# Shaping a minibinder for a BolA-like protein

The target is a BolA-like protein, possibly one domain of it, from unclassified Gammaproteobacteria. The site combines a helical surface with neighbouring strands and loops.

Target sequence: MSQPASNEEAKALLEQALPNAEITVNGDGYKYEAIVVSEEFEGMNTLQRHKTVYAALGELITGGALHALSIKAKTPEEVA

Starting binder, 91 residues: MSKVERIKKAIFKGIAGDKKAERELERALSNPKNHDALMQALEELDAEVMSPGGPKALERKYGSSAAARIDERLFRFLLRSLAEEVRRRRQ

Folding the sequences together gives this model.
Amino acid sequence: MSQPASNEEAKALLEQALPNAEITVNGDGYKYEAIVVSEEFEGMNTLQRHKTVYAALGELITGGALHALSIKAKTPEEVA
Amino acid sequence: MSKVERIKKAIFKGIAGDKKAERELERALSNPKNHDALMQALEELDAEVMSPGGPKALERKYGSSAAARIDERLFRFLLRSLAEEVRRRRQ
Repeated sequence: MSQPASNEEAKALLEQALPNAEITVNGDGYKYEAIVVSEEFEGMNTLQRHKTVYAALGELITGGALHALSIKAKTPEEVA
Repeated sequence: MSKVERIKKAIFKGIAGDKKAERELERALSNPKNHDALMQALEELDAEVMSPGGPKALERKYGSSAAARIDERLFRFLLRSLAEEVRRRRQ
């Protein structure tokens, strides 16, 4: 059963992995955008940040519920 | 080795967990002169991983250790994610 992920489902997984993050997920069932603002990204390079977000979503990606996702992974300072 | 091939190696090895390669990739991302080569490297890796036997071929070409196992779907998502980052930085 390969149902598209809901925005709430993706957001919940991200919140579980990054409990202090401010997370926005916009998706139409086909293309999604996740904006993740977290102090945990301090000191992380670009690839480390992306790996962190994808690890949190793991099953949605490997199970096919997320086909396309754009990620913005920033610290609170970077968005101020 | 060409700039594109050097960047492809850094991308592959960085995704596989090589810390030196991660730093090399970040340096490449930070320099606008590399952005065309970065886009080409990302596109080539994406096409190669989709080829039959592609993941094994990439591991043979860029990774010398059997310990570095990469999920194809995750690899492609990371490539796409990096391409979006390059596009954002070009603006």

All structures and binding outcomes here are computed, and none has been checked by measurement. Each step makes changes to the baseline, the best binder so far.

## Step 1

Will G14I+K19S+E26H let the binder engage the target more strongly? No, far less strongly, by prediction.

In the baseline, Gly14 hydrogen-bonds through its backbone to target Lys51, Lys19 grazes target Gln48, and Glu26 hydrogen-bonds to target Thr46. The variant cannot be placed reliably on the target, and no single change can be blamed.

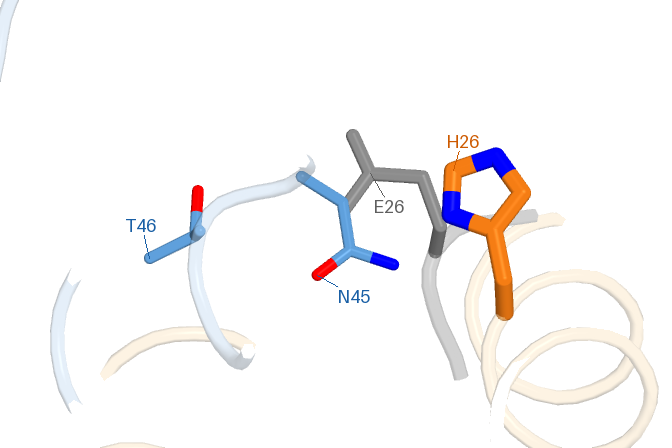
E26H beside target Asn45 and Thr46, with the old side chain gray, the new one orange and target residues blue. Dashes in these pictures mark polar contacts in a single prediction; some don't hold up in repeat predictions, and the text doesn't count them.

## Step 2

Does E22N+D71T+R88M bind more tightly or more loosely than the baseline? More loosely, the model suggests.

Binder Glu22 forms a salt bridge with target Lys51, which neutral asparagine cannot do. Methionine likewise cannot repeat Arg88's hydrogen bond to the backbone of target Ile71, while Asp71 only brushes target Thr62. The new binding geometry is uncertain, so these losses are only possible causes.

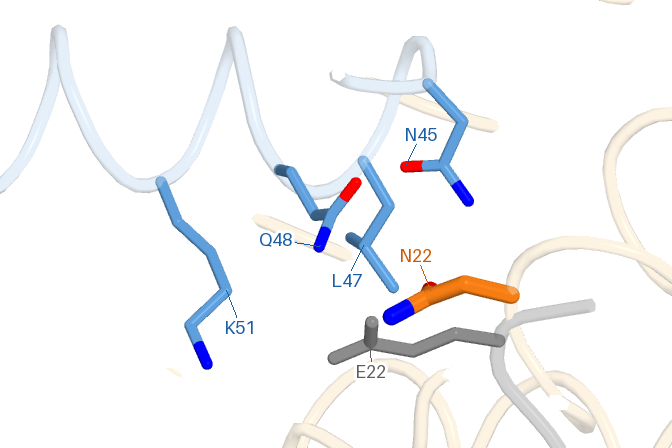
E22N with target Asn45, Leu47, Gln48 and Lys51.

## Step 3

Might D71L be expected to bind more poorly? Yes, poorer binding is expected.

Binder Asp71 sits in a loop and makes only glancing contact with target Thr62, which hardly explains the result. The leucine variant gives no dependable complex. Perhaps aspartate helps shape the loop leading into helix 5.

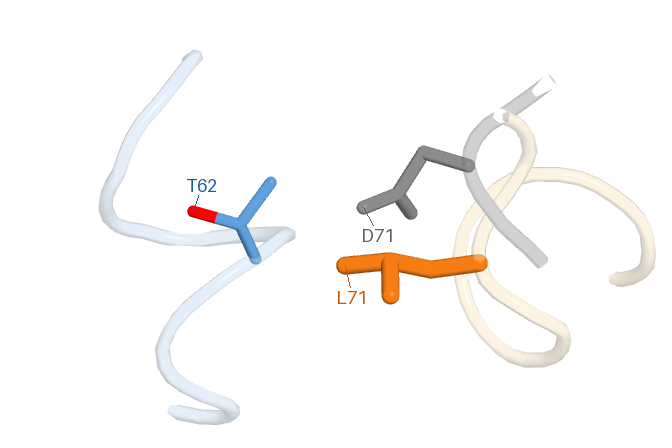
D71L near target Thr62.

## Step 4

Which binds more tightly, R88E or the baseline? Neither; they are predicted to be about equal.

Arg88, in binder helix 5, hydrogen-bonds to the backbone of target Ile71 and leans against target Lys72. Glutamate keeps only a faint touch on Lys72. Since even a charge reversal is tolerated, these contacts probably contribute little. The baseline stays.

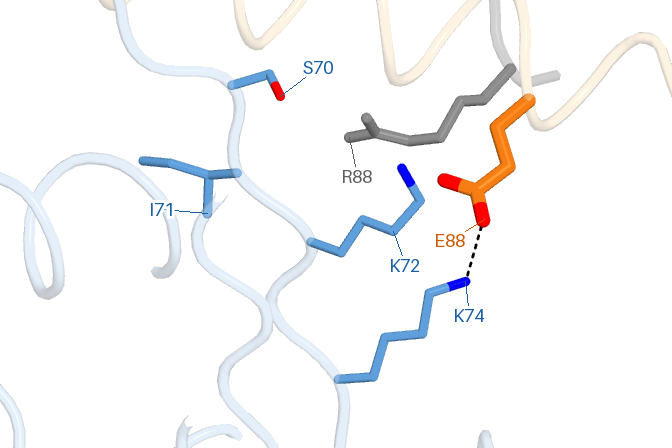
R88E with target Ser70, Ile71, Lys72 and Lys74.

## Step 5

Does R73E+F77Y+L82A enhance binding? No, it greatly reduces predicted binding.

All lie in binder helix 5. Arg73 donates hydrogen bonds to the backbone of target Ile61 and Thr62, which glutamate cannot do. Phe77 rests against target Tyr54, Ile61 and His67, and Leu82 skims the target helix. The variant has no trustworthy placement, and the changes' effects cannot be separated.

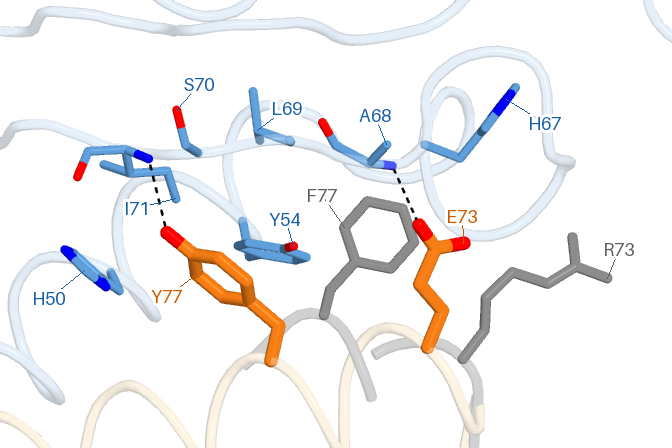
F77Y and R73E with target His50, Tyr54 and His67 through Ile71.

## Step 6

Is it fair to call E26A a better binder than the baseline? No, it is modelled as worse.

Glu26, in binder helix 2, lies against target Asn45 and hydrogen-bonds to both the side chain and backbone of target Thr46. Alanine has no carboxylate to do this, and the complex becomes uncertain. The isolated change suggests that Glu26 is a polar anchor.

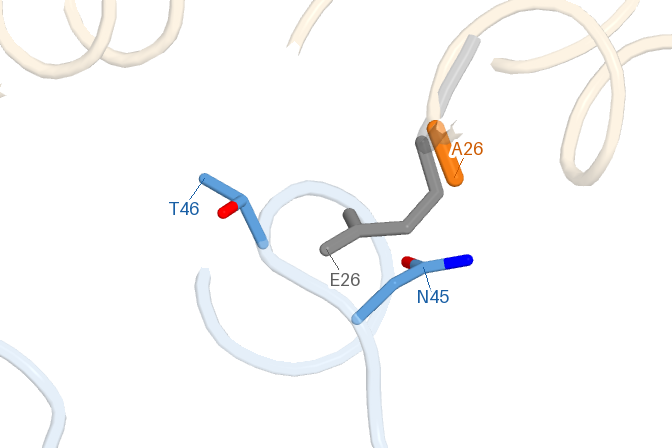
E26A with target Asn45 and Thr46.

## Step 7

Will L78H strengthen the binder's hold on the target? Yes, the predicted gain is large, and this becomes the baseline.

Leu78, in binder helix 5, sits against target His50, Lys51 and Tyr54. Histidine keeps these neighbours and also reaches target Leu47. Its flat, polar ring may suit this partly aromatic, partly charged patch. Nearby, binder Ser81 trades a hydrogen bond to target His50 for one to the target's Ile71 backbone, and binder Glu85 gains a salt bridge with target Lys74.

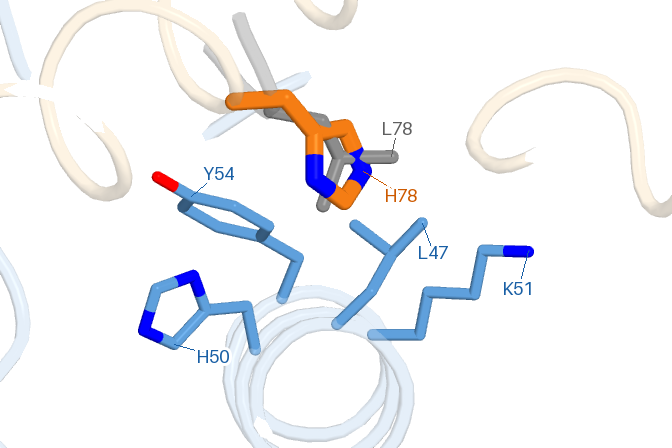
L78H with target Leu47, His50, Lys51 and Tyr54.

## Step 8

Does R80F make binding tighter or looser? Neither; computed binding is about the same.

Binder Arg80 only grazes the target strand at Ala68, Leu69 and Ser70. Phenylalanine settles against that stretch, but the salt bridge from binder Glu85 to target Lys74 disappears. Gain and loss may cancel, and the baseline stays.

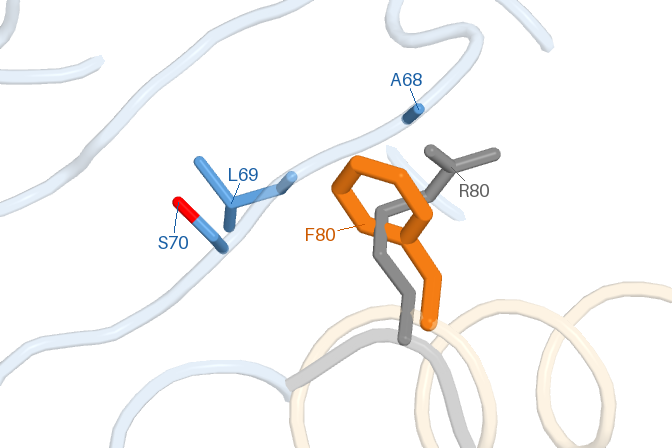
R80F with target Ala68, Leu69 and Ser70.

## Step 9

Should we expect K61R+L74I+R80F to bind more poorly? No, it is predicted to bind better, and all these changes enter the baseline.

Binder position 61 has no lasting target contact with either side chain. Leu74 touches target Tyr54, whereas isoleucine meets target Ile61, a hydrophobic partner. Phe80 covers the same strand as in step 8 and also reaches target Lys31. Since R80F alone makes little difference, the gain seems to need one or both companions, though neither is tested alone.

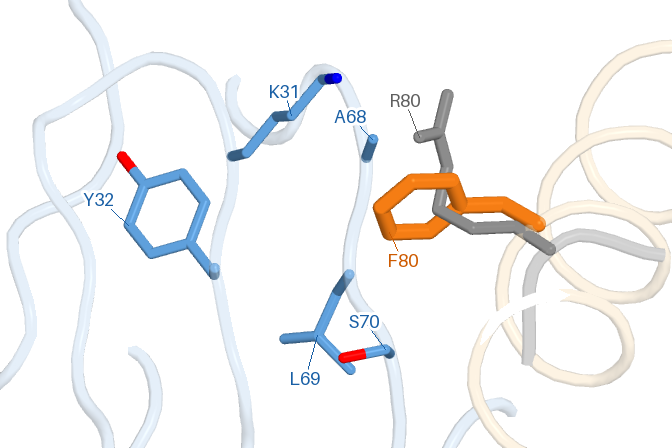
R80F with target Lys31, Tyr32, Ala68, Leu69 and Ser70.

## Step 10

Between E22D+E26D+S81G and the baseline, which binds more tightly? The baseline does, according to the prediction.

Aspartate keeps glutamate's charge but has less reach. Binder Asp22 hydrogen-bonds to target Asn45 instead of holding target Gln48 and Lys51, and Asp26 loses the bonds to target Thr46. Gly81 gives up serine's bond to the target's Ile71 backbone. Any of these could contribute.

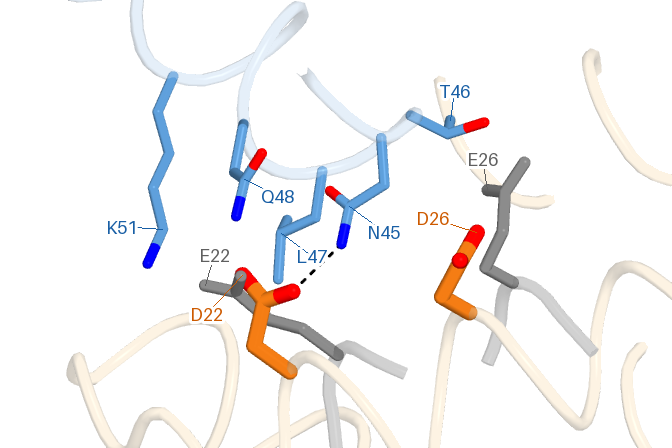
E22D and E26D with target Asn45, Thr46, Leu47, Gln48 and Lys51.

## Step 11

Does G14A improve binding? No, computed binding falls sharply.

Both glycine and alanine, in binder helix 1, hydrogen-bond through the backbone to target Lys51. Elsewhere, binder Ile15 gains a similar bond and Arg73 stops leaning on target Ile61. These small shifts do not explain so large a drop. The position may lack room for even a methyl group.

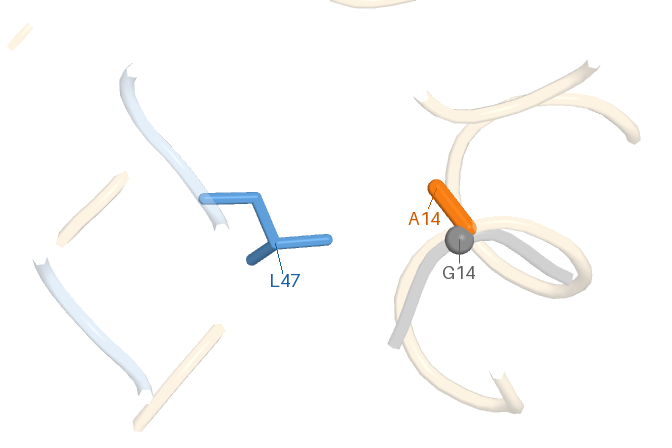
G14A near target Leu47.

## Step 12

Would you agree that E72L binds better than the baseline? The prediction disagrees; it binds worse.

Neither side chain at this position in binder helix 5 keeps contact with the target. Binder Phe80 slips off target Ala68, while Arg73 and Ser81 gain hydrogen bonds, so the contacts give no clear cause. The effect may act through the binder's own structure or charge.

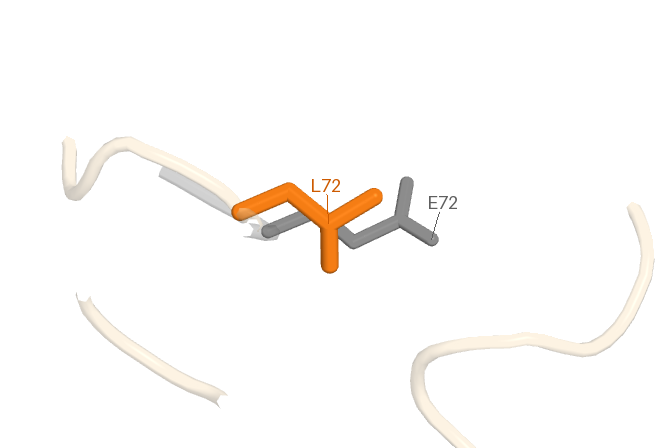
E72L, with no target residue close enough to be drawn.

## Step 13

Will R23Y help the binder engage more strongly? No, about as strongly in the model.

In binder helix 2, arginine and tyrosine alike only brush target Asn45. The position seems too peripheral for an aromatic ring to add much, and the baseline stays.

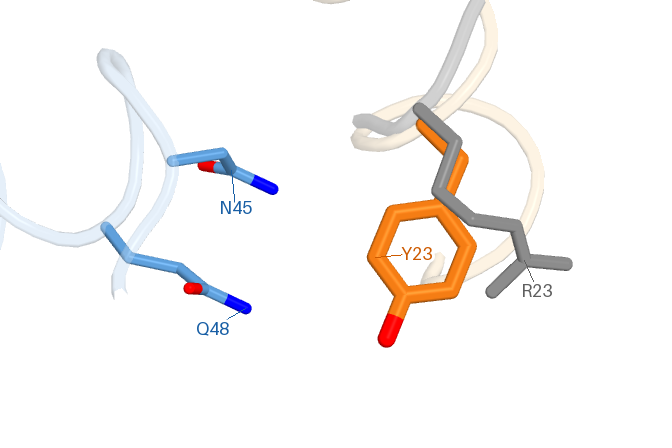
R23Y near target Asn45 and Gln48.

## Step 14

Is binding tighter or looser with I15R+L25S+H78D? Far looser, by prediction.

Binder Ile15, Leu25 and His78 all gather around target Leu47. Charged or small polar replacements would be poor cover for that hydrophobic side chain, and no credible complex emerges. Losing this cluster is a plausible cause, but each change's share is unknown.

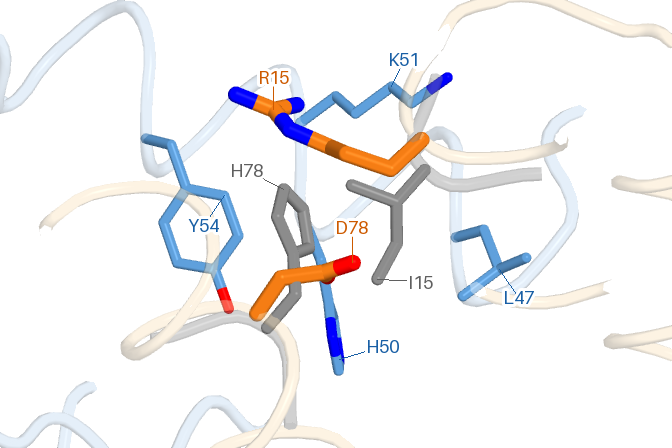
H78D and I15R with target Leu47, His50, Lys51 and Tyr54.

## Step 15

Might E22Q+R23M+L82I weaken binding? Yes, much poorer binding is expected.

Binder Gln22 keeps the hydrogen bond to target Gln48 but loses the salt bridge with target Lys51. Met23 remains peripheral, and Ile82 meets target Leu47, where Leu82 only skims target Thr46 and His50. Binder Gly14 also loses its bond to Lys51. The missing charge is a reasonable suspect, though it is not tested alone.

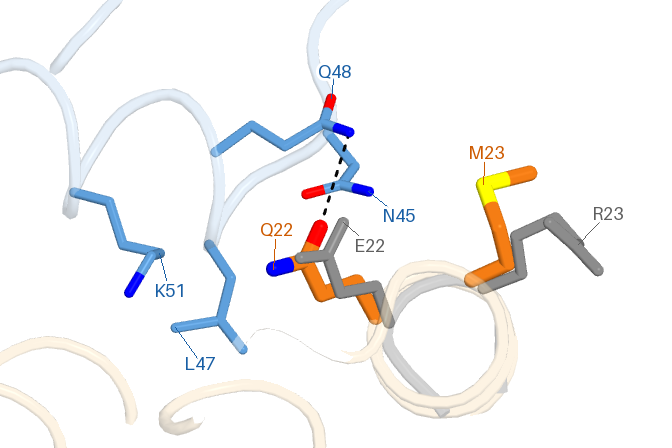
E22Q and R23M with target Asn45, Leu47, Gln48 and Lys51.

## Step 16

Which holds the target more tightly, F77N or the baseline? F77N is predicted to, and it becomes the baseline.

Binder Phe77 spreads across target Tyr54, Ile61 and Leu66 through Leu69. Asparagine keeps the Tyr54 contacts and exchanges the rest for hydrogen bonds to the backbone of target His67 and Leu69. Its amide can both donate and accept, which suits exposed backbone. Binder Asp71 and Arg73 also close in on target Thr62, perhaps because the bulky ring is gone.

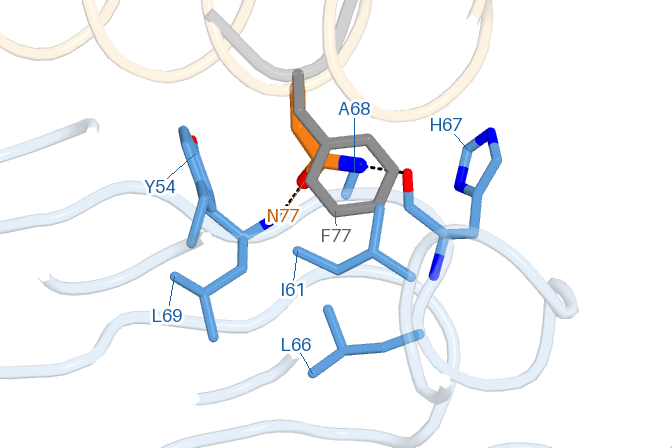
F77N with target Tyr54, Ile61 and Leu66 through Leu69.

## Step 17

Does S81N enhance binding? No, it cuts predicted binding heavily.

Binder Ser81 hydrogen-bonds to target His50 and the Ile71 backbone. Asparagine loses His50 but adds bonds to target Tyr54 and the Leu69 backbone. Meanwhile, binder Asp71 and Arg73 lose their snug fit against target Thr62. The larger side chain may wedge helix 5 out of position, despite its added bonds.

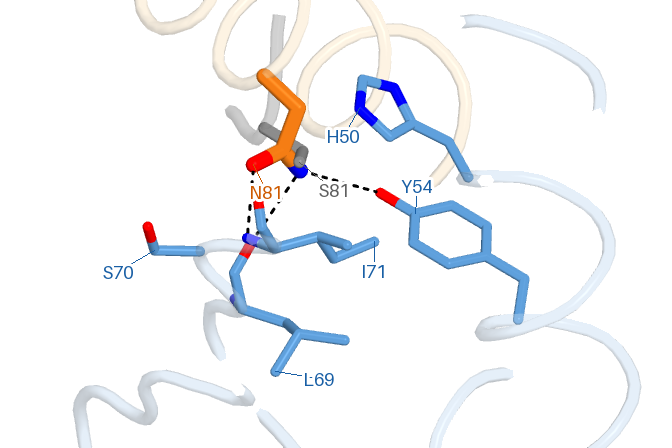
S81N with target His50, Tyr54, Leu69, Ser70 and Ile71.

## Step 18

Can we claim that S81E is a better binder than the baseline? No, it is computed to be far worse.

Glutamate preserves serine's bonds to target His50 and Ile71 and presses closer against both. However, binder Asn77 shifts its backbone partner from target His67 to Ala68, and Phe80 leaves target Lys31. As with asparagine, crowding is a plausible cause, and burying a charge may add to it.

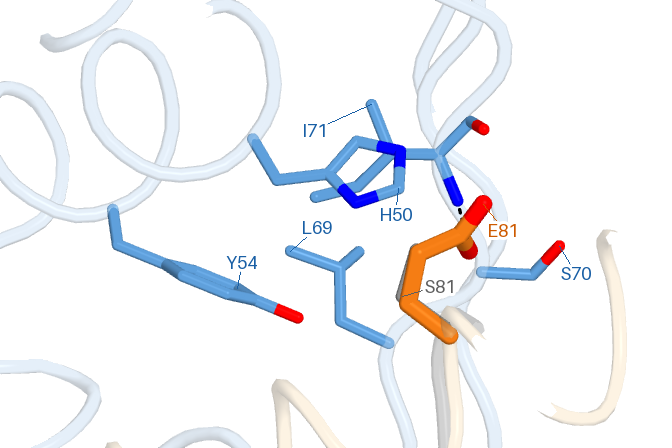
S81E with target His50, Tyr54, Leu69, Ser70 and Ile71.

## Step 19

Will H78I let the binder grip the target more strongly? No, less strongly, the model indicates.

Binder His78 touches target Leu47, His50, Lys51 and Tyr54, while isoleucine keeps only Tyr54. Both leucine and isoleucine trail histidine here, suggesting that shape and polarity matter more than hydrophobicity.

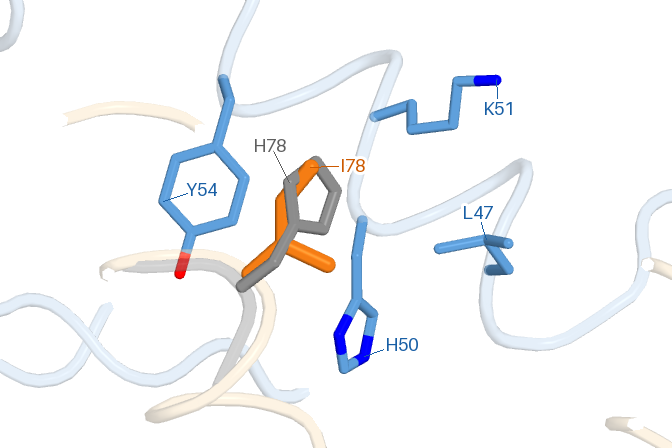
H78I with target Leu47, His50, Lys51 and Tyr54.

## What the target wants

The best design overall comes from step 16 and carries K61R+L74I+F77N+L78H+R80F. It is predicted to bind far better than the starting binder, with a confidently modelled interface.

Final sequence: MSKVERIKKAIFKGIAGDKKAERELERALSNPKNHDALMQALEELDAEVMSPGGPKALERRYGSSAAARIDERIFRNHLFSLAEEVRRRRQ

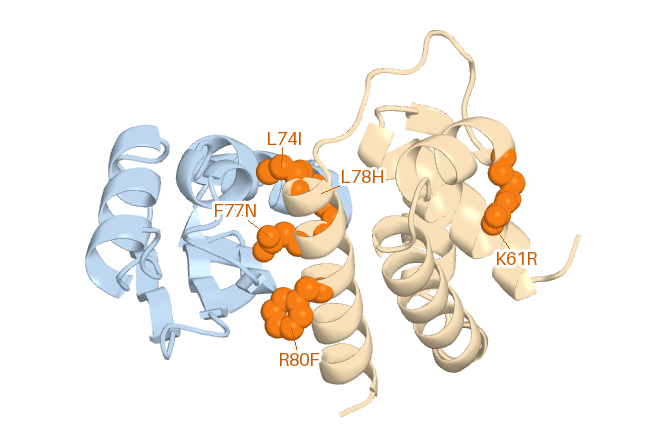
The final complex, with the target pale blue, the binder pale orange and side chains that differ from the start as orange spheres.

Along binder helix 5, the predictions favor histidine at 78 against the target helix, asparagine at 77 to bond with target backbone, and a small serine at 81 between helix and strand. Ile74 and Phe80 add nonpolar contact, though their benefit appears only together with K61R.

In helices 1 and 2, they favor glycine at 14 and glutamate at 26, facing target Thr46. Combined changes give weaker support for keeping glutamate at 22, opposite target Lys51, and hydrophobic residues at 15 and 25, around target Leu47. Binder positions 23 and 88 look more tolerant.

The predictions argue against enlarging binder positions 14 or 81, shortening the glutamates at 22 and 26, using an aliphatic side chain at 78, or putting leucine at 71 or 72, even though those last positions make little or no contact with the target.